Biochemist: Which surface of the target, a RidA family protein from Alphaproteobacteria, does this nanobody cover? These are the sequences.

Target: MERLSSGSTWEERSGYSRAVVSNGFVFVSATAATGQDGEVLCKGDLHGQTRAIFLKLEEVLTRAGSGLDRVVQTRLYITDIARWAEAGRAHAEVFGDARPAMSLVHVLPFLDPDMLIEGELVAAVG

Starting nanobody: QVQLVESGGGLVQPGRSLRLSCAASGYDFSKYMMAWYRQAPGKQRELVASILSIGVGVYADSVKGRFTISRDNGKNTVYLQMNSLKPEDTAVYYCNVYLSDYWGQGTQVTVSS

Structure prediction before any mutation:
Amino acid sequence: MERLSSGSTWEERSGYSRAVVSNGFVFVSATAATGQDGEVLCKGDLHGQTRAIFLKLEEVLTRAGSGLDRVVQTRLYITDIARWAEAGRAHAEVFGDARPAMSLVHVLPFLDPDMLIEGELVAAVG
Amino acid sequence: QVQLVESGGGLVQPGRSLRLSCAASGYDFSKYMMAWYRQAPGKQRELVASILSIGVGVYADSVKGRFTISRDNGKNTVYLQMNSLKPEDTAVYYCNVYLSDYWGQGTQVTVSS
Repeated sequence: MERLSSGSTWEERSGYSRAVVSNGFVFVSATAATGQDGEVLCKGDLHGQTRAIFLKLEEVLTRAGSGLDRVVQTRLYITDIARWAEAGRAHAEVFGDARPAMSLVHVLPFLDPDMLIEGELVAAVG
Repeated sequence: QVQLVESGGGLVQPGRSLRLSCAASGYDFSKYMMAWYRQAPGKQRELVASILSIGVGVYADSVKGRFTISRDNGKNTVYLQMNSLKPEDTAVYYCNVYLSDYWGQGTQVTVSS
């Protein structure tokens, strides 16, 4: 079993990993559209934040020996369900060929109200 | 052995367009994310756009709607189409293998009337 870190202090505070590789799969923790300094990217732009999340998730997948084409499940958590199609469009742009199992879930606001979405995924490794 | 060679910079008037290219070699281009950064005189280098291995772009707020990043994995090339250029877009533009120390030498873009 391999555990990946992104260097976040939240991982230590809450006892979680960026990702866990186990039994031929990688499980990636919920990820927000934030930059290296913690700033929210693409403020007000749900489609853009969704794309930014998949950029960050691809980085983790590569470190785990996986890739976007091997994703089997995605989960997206959005704060404004009426805008679901914006997140869905970004998801289709990235996963139109891989077509993973998908959940889109309406949630209350995150700690930073400029965060419109978080995303997580599971992918096959190897 | 990784090489990134930018081209397409130049002097243009505000409102015009340029297309930057970055030819990549020495690694398996199709498996890696790529990015364009820029650095204006006296400022820190900043991320302009990045692109997933499968060709989906992500943009800084200052360029969203005006710039388009794309890639051709068959030609090992990443592009930046820059429309509606403004004087504040004046900078040296750098191609980068995202999250690596591999950088091009840069290409100058000057937007001036």

Structural biologist: A mostly helical patch, where the target's F54, L55 and V94 offer hydrophobic surface among the charged R51, E58 and E59. The binder meets it mainly with CDR2, helped by CDR1 and CDR3. Numbering is sequential along each chain, not an antibody scheme. Every structure and change in binding here is computed, not measured.

Biochemist: We begin with I51V in CDR2, where the isoleucine only grazes the target's L55. What is the predicted effect on binding?

Structural biologist: Improvement, so it becomes the running best. The valine makes no steady contact with the target, and the contacts don't explain the gain.

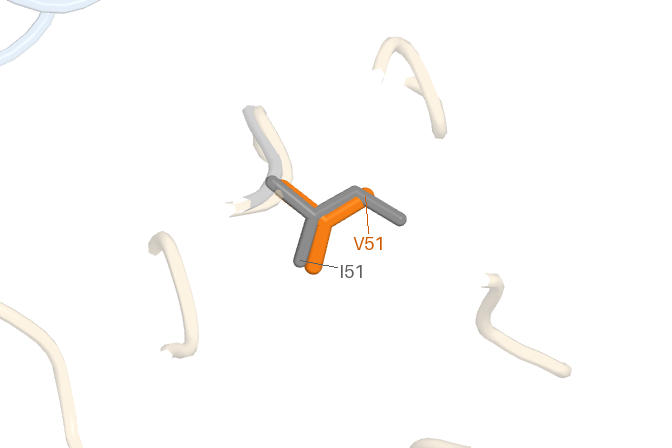
I51V, with no target residue near enough to draw; close-ups show old side chains in gray, new ones in orange and target residues in blue. The close-ups each come from a single predicted structure, whose polar contacts are dashed; the description keeps to bonds found in a majority of the models.

Biochemist: Is predicted binding preserved with I54K? That CDR2 isoleucine rests against the target's V94.

Structural biologist: No, it's greatly reduced. The lysine only brushes the target's L68, D69 and V94. A flexible, charged chain is probably a poor substitute on this hydrophobic spot.

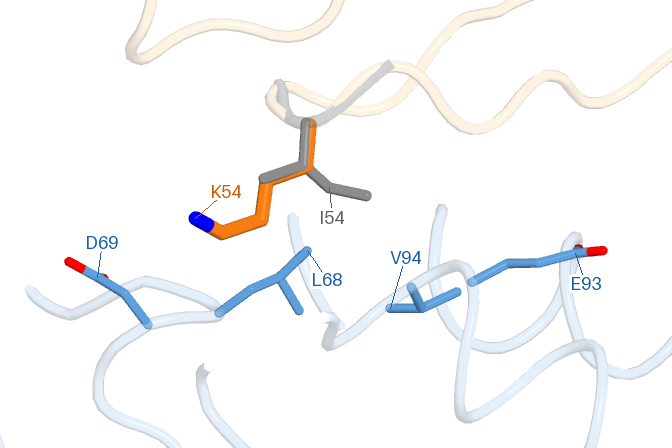
I54K beside the target's L68, D69, E93 and V94.

Biochemist: Keep, cut or indifferent on G57E/Y59L/Y98W? In CDR2, G57's backbone hydrogen-bonds to the target's R51, and Y59 skims its C42 and R51. In CDR3, Y98 lies on the target's L55.

Structural biologist: Cut; predicted binding is far worse, with no reliable docking. Glutamate might look suited to an arginine, but a side chain could disturb the glycine's backbone bond. The three mutations can't be judged separately.

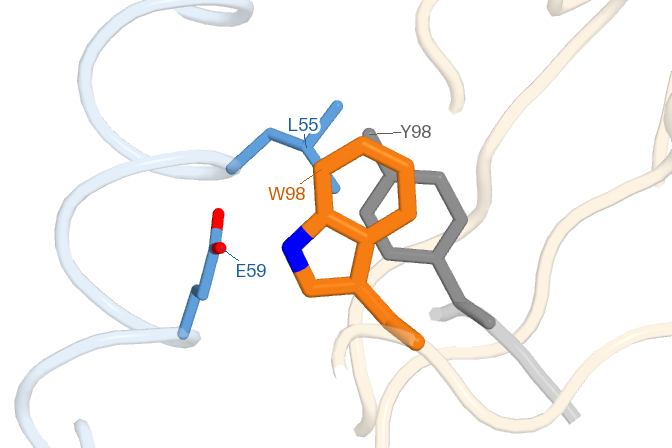
Y98W near the target's L55 and E59.

Biochemist: Next is L52F/G57D/Y98M. L52, in CDR2, nestles against the target's F54, L55 and V94, while G57 bonds to its R51 and Y98 covers its L55. What's the forecast?

Structural biologist: A steep decline, and the placement is uncertain. Phenylalanine may crowd the leucine's niche, though losing the glycine or tyrosine could matter as much.

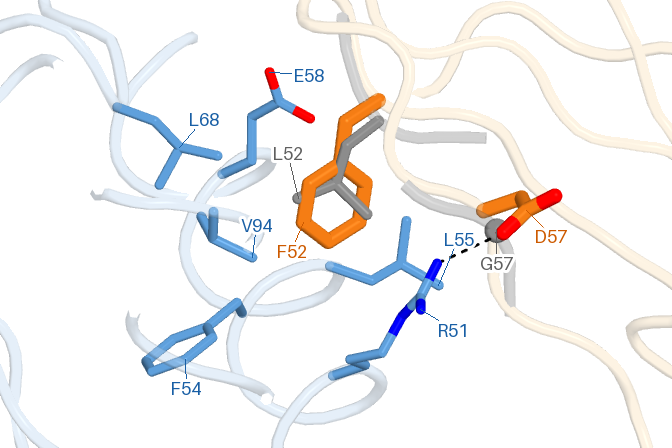
L52F and G57D among the target's R51, F54, L55, E58, L68 and V94.

Biochemist: Does binding survive S50G/S53N/G57L, all in CDR2? S50 touches the target's L55, S53 hydrogen-bonds to its E58 through backbone and side chain, and G57 holds its R51.

Structural biologist: No, it's predicted to fall sharply, and no convincing complex emerges. Changing S53 and G57 together plausibly upsets the loop's polar anchors, but no single mutation can be blamed.

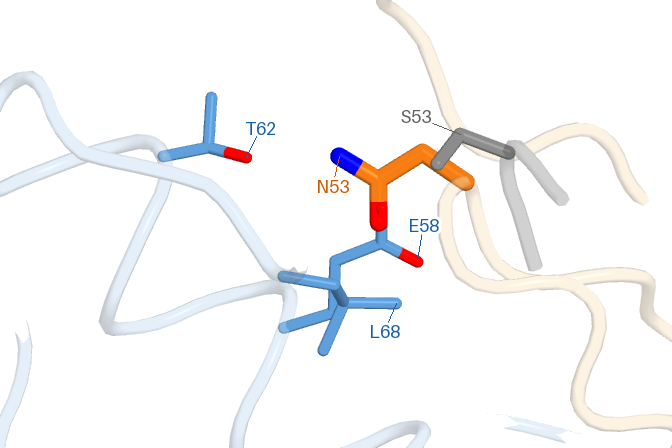
S53N laid onto the earlier design's pose, with the target's E58, T62 and L68.

Biochemist: Your call on Y98F alone? The tyrosine sits against the target's L55.

Structural biologist: Cut; modelled binding is much worse, and the binder finds no settled position. Only a hydroxyl is removed, and the tyrosine's contacts don't explain so large a loss.

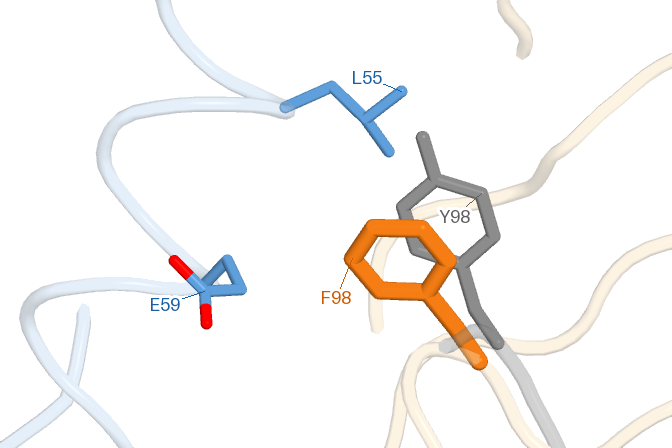
Y98F laid onto the earlier design's pose, near the target's L55 and E59.

Biochemist: Now S50G/V56I/Y98F. S50 and Y98 both touch the target's L55, and V56 in CDR2 lies against its R51, E93 and V94. The predicted consequence, briefly?

Structural biologist: A large improvement, and all three mutations join I51V in the running best. G50 hardly reaches L55, I56 keeps the valine's partners, and F98 meets the target's K56 as well as L55. The binder's I54 also gains the target's L68. Since Y98F fares badly alone, its effect evidently depends on its company. Perhaps trimming the serine lets the ring settle differently, but the credit belongs to the set.

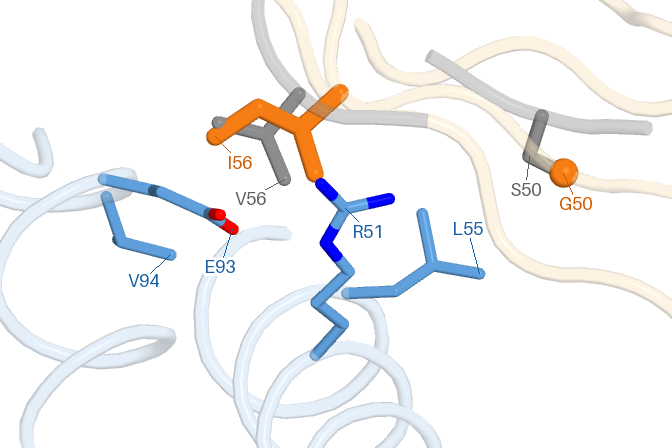
V56I and S50G with the target's R51, L55, E93 and V94.

Biochemist: Is binding preserved with I54L? The isoleucine now leans on the target's L68 and V94.

Structural biologist: No, the prediction is far weaker, without a trustworthy pose. Leucine is just as greasy but branches farther from the backbone. Taken with the lysine result, this suggests that isoleucine's shape matters here.

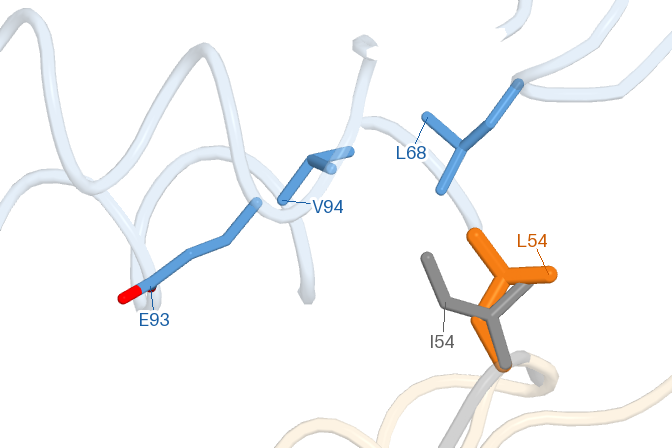
I54L beside the target's L68, E93 and V94.

Biochemist: Keep or cut K31R/V58I/F98K? K31 in CDR1 grazes the target's T62, V58 in CDR2 contacts its R51, A52 and L55, and F98 covers its L55 and K56.

Structural biologist: Cut; expected binding drops heavily. R31 makes only glancing contacts and I58 keeps the same partners, but K98 leaves L55 and K56 for the target's E59. The binder's M33 loses the target's E58, and L99 loses E59. I suspect the missing ring most, though this round doesn't isolate it.

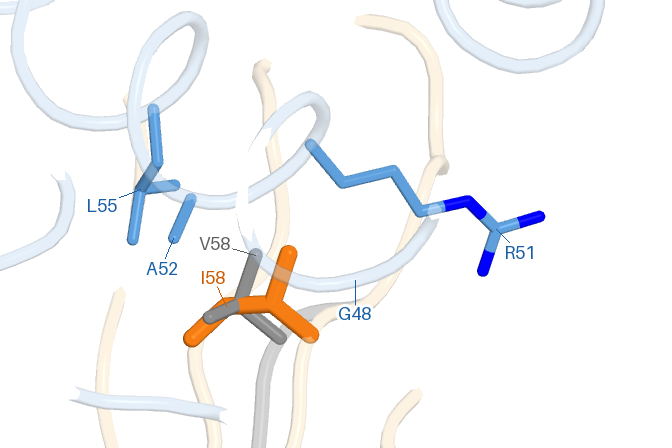
V58I with the target's G48, R51, A52 and L55.

Biochemist: What is predicted for I56W/Y59F/F98W? I56 rests on the target's R51, E93 and V94, Y59 barely reaches its C42, and F98 lies over its L55 and K56.

Structural biologist: A severe decline, with no dependable binding mode. Two bulky tryptophans arrive together, so crowding is possible, but this round can't tell us where.

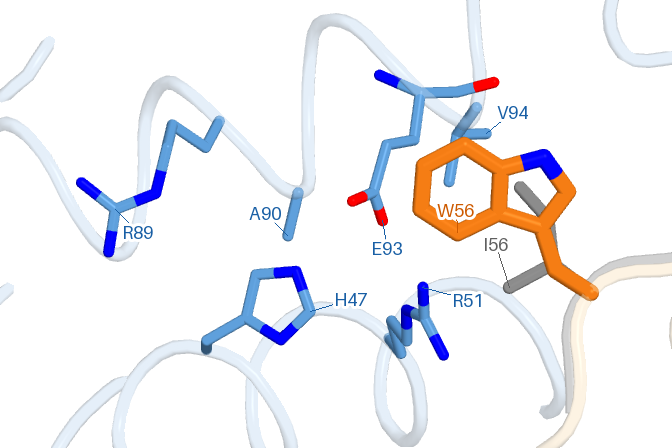
I56W laid onto the earlier design's pose, with target residues including R51, E93 and V94.

Biochemist: Does binding hold up with F98I alone, replacing the ring that sits on the target's L55 and K56?

Structural biologist: No, it's computed to be much reduced. I98 contacts the target's E59 and T62 instead, while the binder's M33 loses E58 and L99 loses E59, just as in the lysine variant. The binder seems to shift without the ring, so hydrophobicity alone is apparently insufficient.

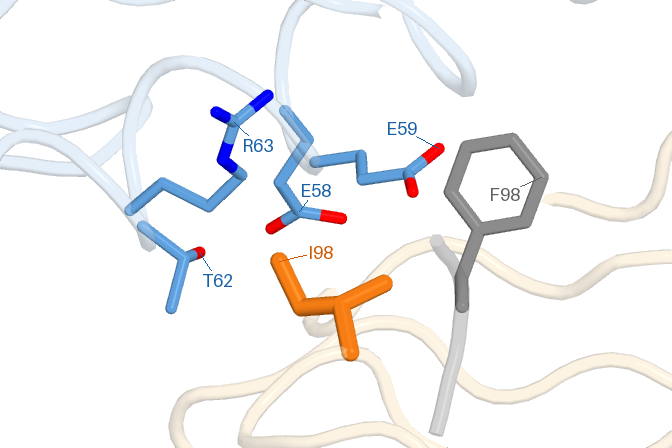
F98I, with the old binder laid onto the new pose, near the target's E58, E59, T62 and R63.

Biochemist: Give me a call on M33G. This CDR1 methionine spreads across the target's L55, E58 and E59.

Structural biologist: Keep; predicted binding improves, and M33G enters the running best. The glycine only skims L55 and E58, and the binder's V58 lets go of L55. However, framework L47 now reaches the target's L41, and L99 in CDR3 gains its K56. Removing the bulk may let the surfaces fit together better elsewhere.

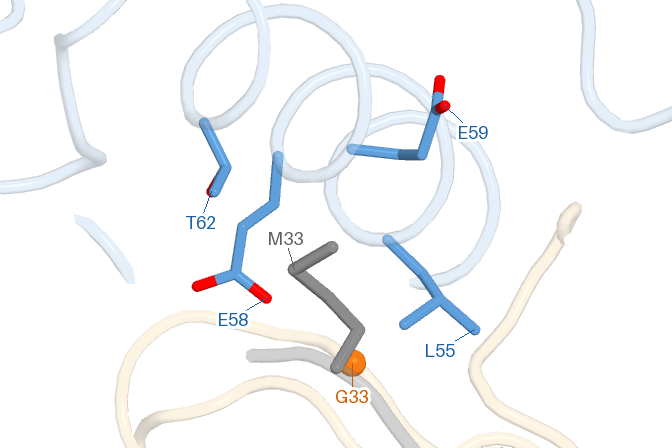
M33G facing the target's L55, E58, E59 and T62.

Biochemist: Then F98L, again swapping the ring against the target's L55 and K56. Your prediction in a phrase?

Structural biologist: A large decline. L98 keeps L55 but not K56. The binder's V58 regains L55, yet its I56 comes away from the target's E93 and V94. Leucine probably can't replace the broad, flat face of phenylalanine, and the effect seems to reach CDR2.

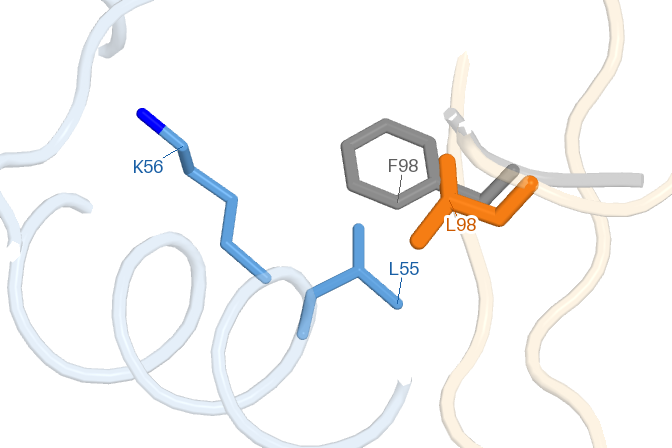
F98L with the target's L55 and K56.

Biochemist: Is binding preserved on reverting with I56V? The isoleucine touches the target's R51, E93 and V94.

Structural biologist: Yes, essentially preserved in the prediction, and the running best keeps isoleucine. Valine holds R51 and E93 but loses V94, a contact that appears dispensable. That hints that V56I contributed little to the earlier gain, although the background now includes M33G.

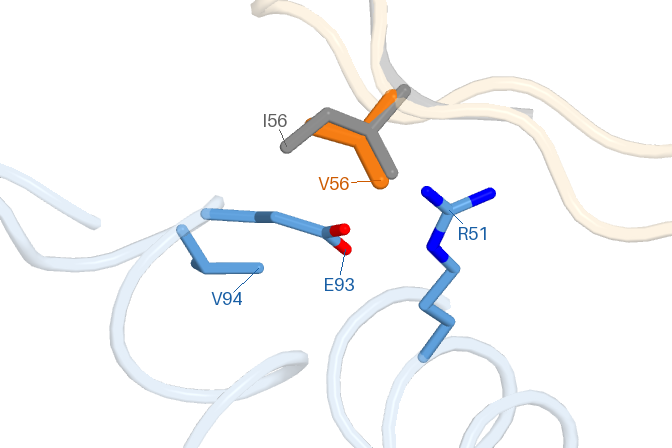
I56V beside the target's R51, E93 and V94.

Biochemist: Keep, cut or indifferent on G50M/L52K/G57E? G50 scarcely touches the target's L55, L52 fits against its F54, L55 and V94, and G57 bonds to its R51.

Structural biologist: Cut; binding is predicted to be far poorer, and the docking is unreliable. Lysine would bring charge into a hydrophobic niche, and both glycines acquire side chains. Any of these could be responsible.

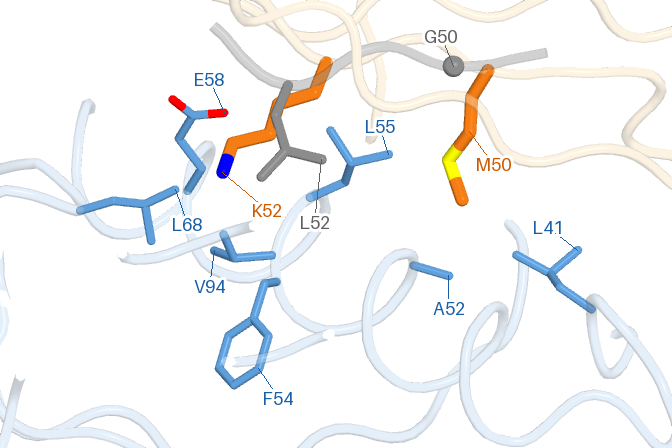
L52K and G50M with target residues including F54, L55, E58 and V94.

Biochemist: And I56W by itself, at that position against the target's R51, E93 and V94? A verdict on the predicted change?

Structural biologist: Negligible, so the running best stands. Tryptophan keeps R51 and E93 and hydrogen-bonds to E93's backbone, but both it and the binder's L52 lose the target's V94. Gain and loss may cancel. This tolerance points to Y59F or F98W in the earlier triple mutant, though that design still had M33.

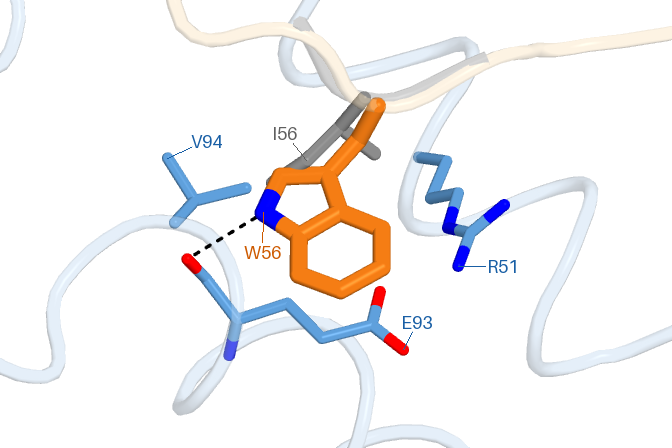
I56W with the target's R51, E93 and V94.

Biochemist: Is binding retained with G33K? The glycine only brushes the target's L55 and E58.

Structural biologist: No, it's predicted to be greatly reduced, with no credible pose. The target's nearby glutamates might seem to invite a lysine. But glycine also beats methionine here, so space is probably tight, and a charge next to L55 may add to the cost.

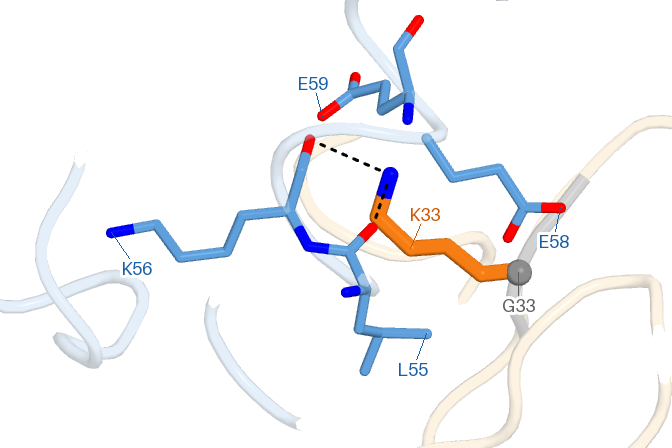
G33K near the target's L55, K56, E58 and E59.

Biochemist: Which design is best overall?

Structural biologist: The one carrying M33G/S50G/I51V/V56I/Y98F. It is predicted to bind far better than the start, and its interface is modelled with confidence.

Final nanobody: QVQLVESGGGLVQPGRSLRLSCAASGYDFSKYGMAWYRQAPGKQRELVAGVLSIGIGVYADSVKGRFTISRDNGKNTVYLQMNSLKPEDTAVYYCNVFLSDYWGQGTQVTVSS

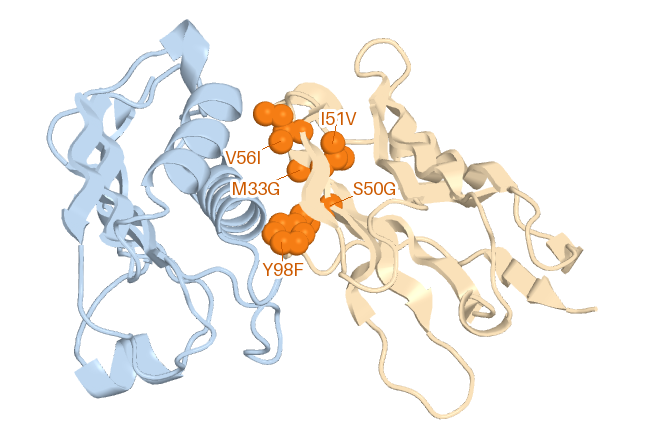
The final complex, with the target in pale blue, the binder in pale orange and the side chains that differ from the start as orange spheres.

Biochemist: So what does this target want from a binder?

Structural biologist: The predictions favor a closely fitted hydrophobic core: binder L52 on the target's F54, L55 and V94, I54 on its L68 and V94, and F98 on its L55 and K56, with L99 alongside. Phenylalanine at 98 is favored only in context, here with G50 and I56.

Around that core, they favor keeping the hydrogen bonds from binder S53 to target E58 and from G57's backbone to target R51, plus the salt bridge from framework K64 to target D45. Every variant replacing G57 fares badly, though none changes it alone. Glycine at 33, and perhaps at 50, seems to leave useful room, while position 56 accepts valine, isoleucine or tryptophan.

The predictions argue against lysine at binder positions 33 or 54, leucine at 54, and aliphatic replacements for the ring at 98. Despite all the charges on this surface, they favor matching its shape over adding opposite charges.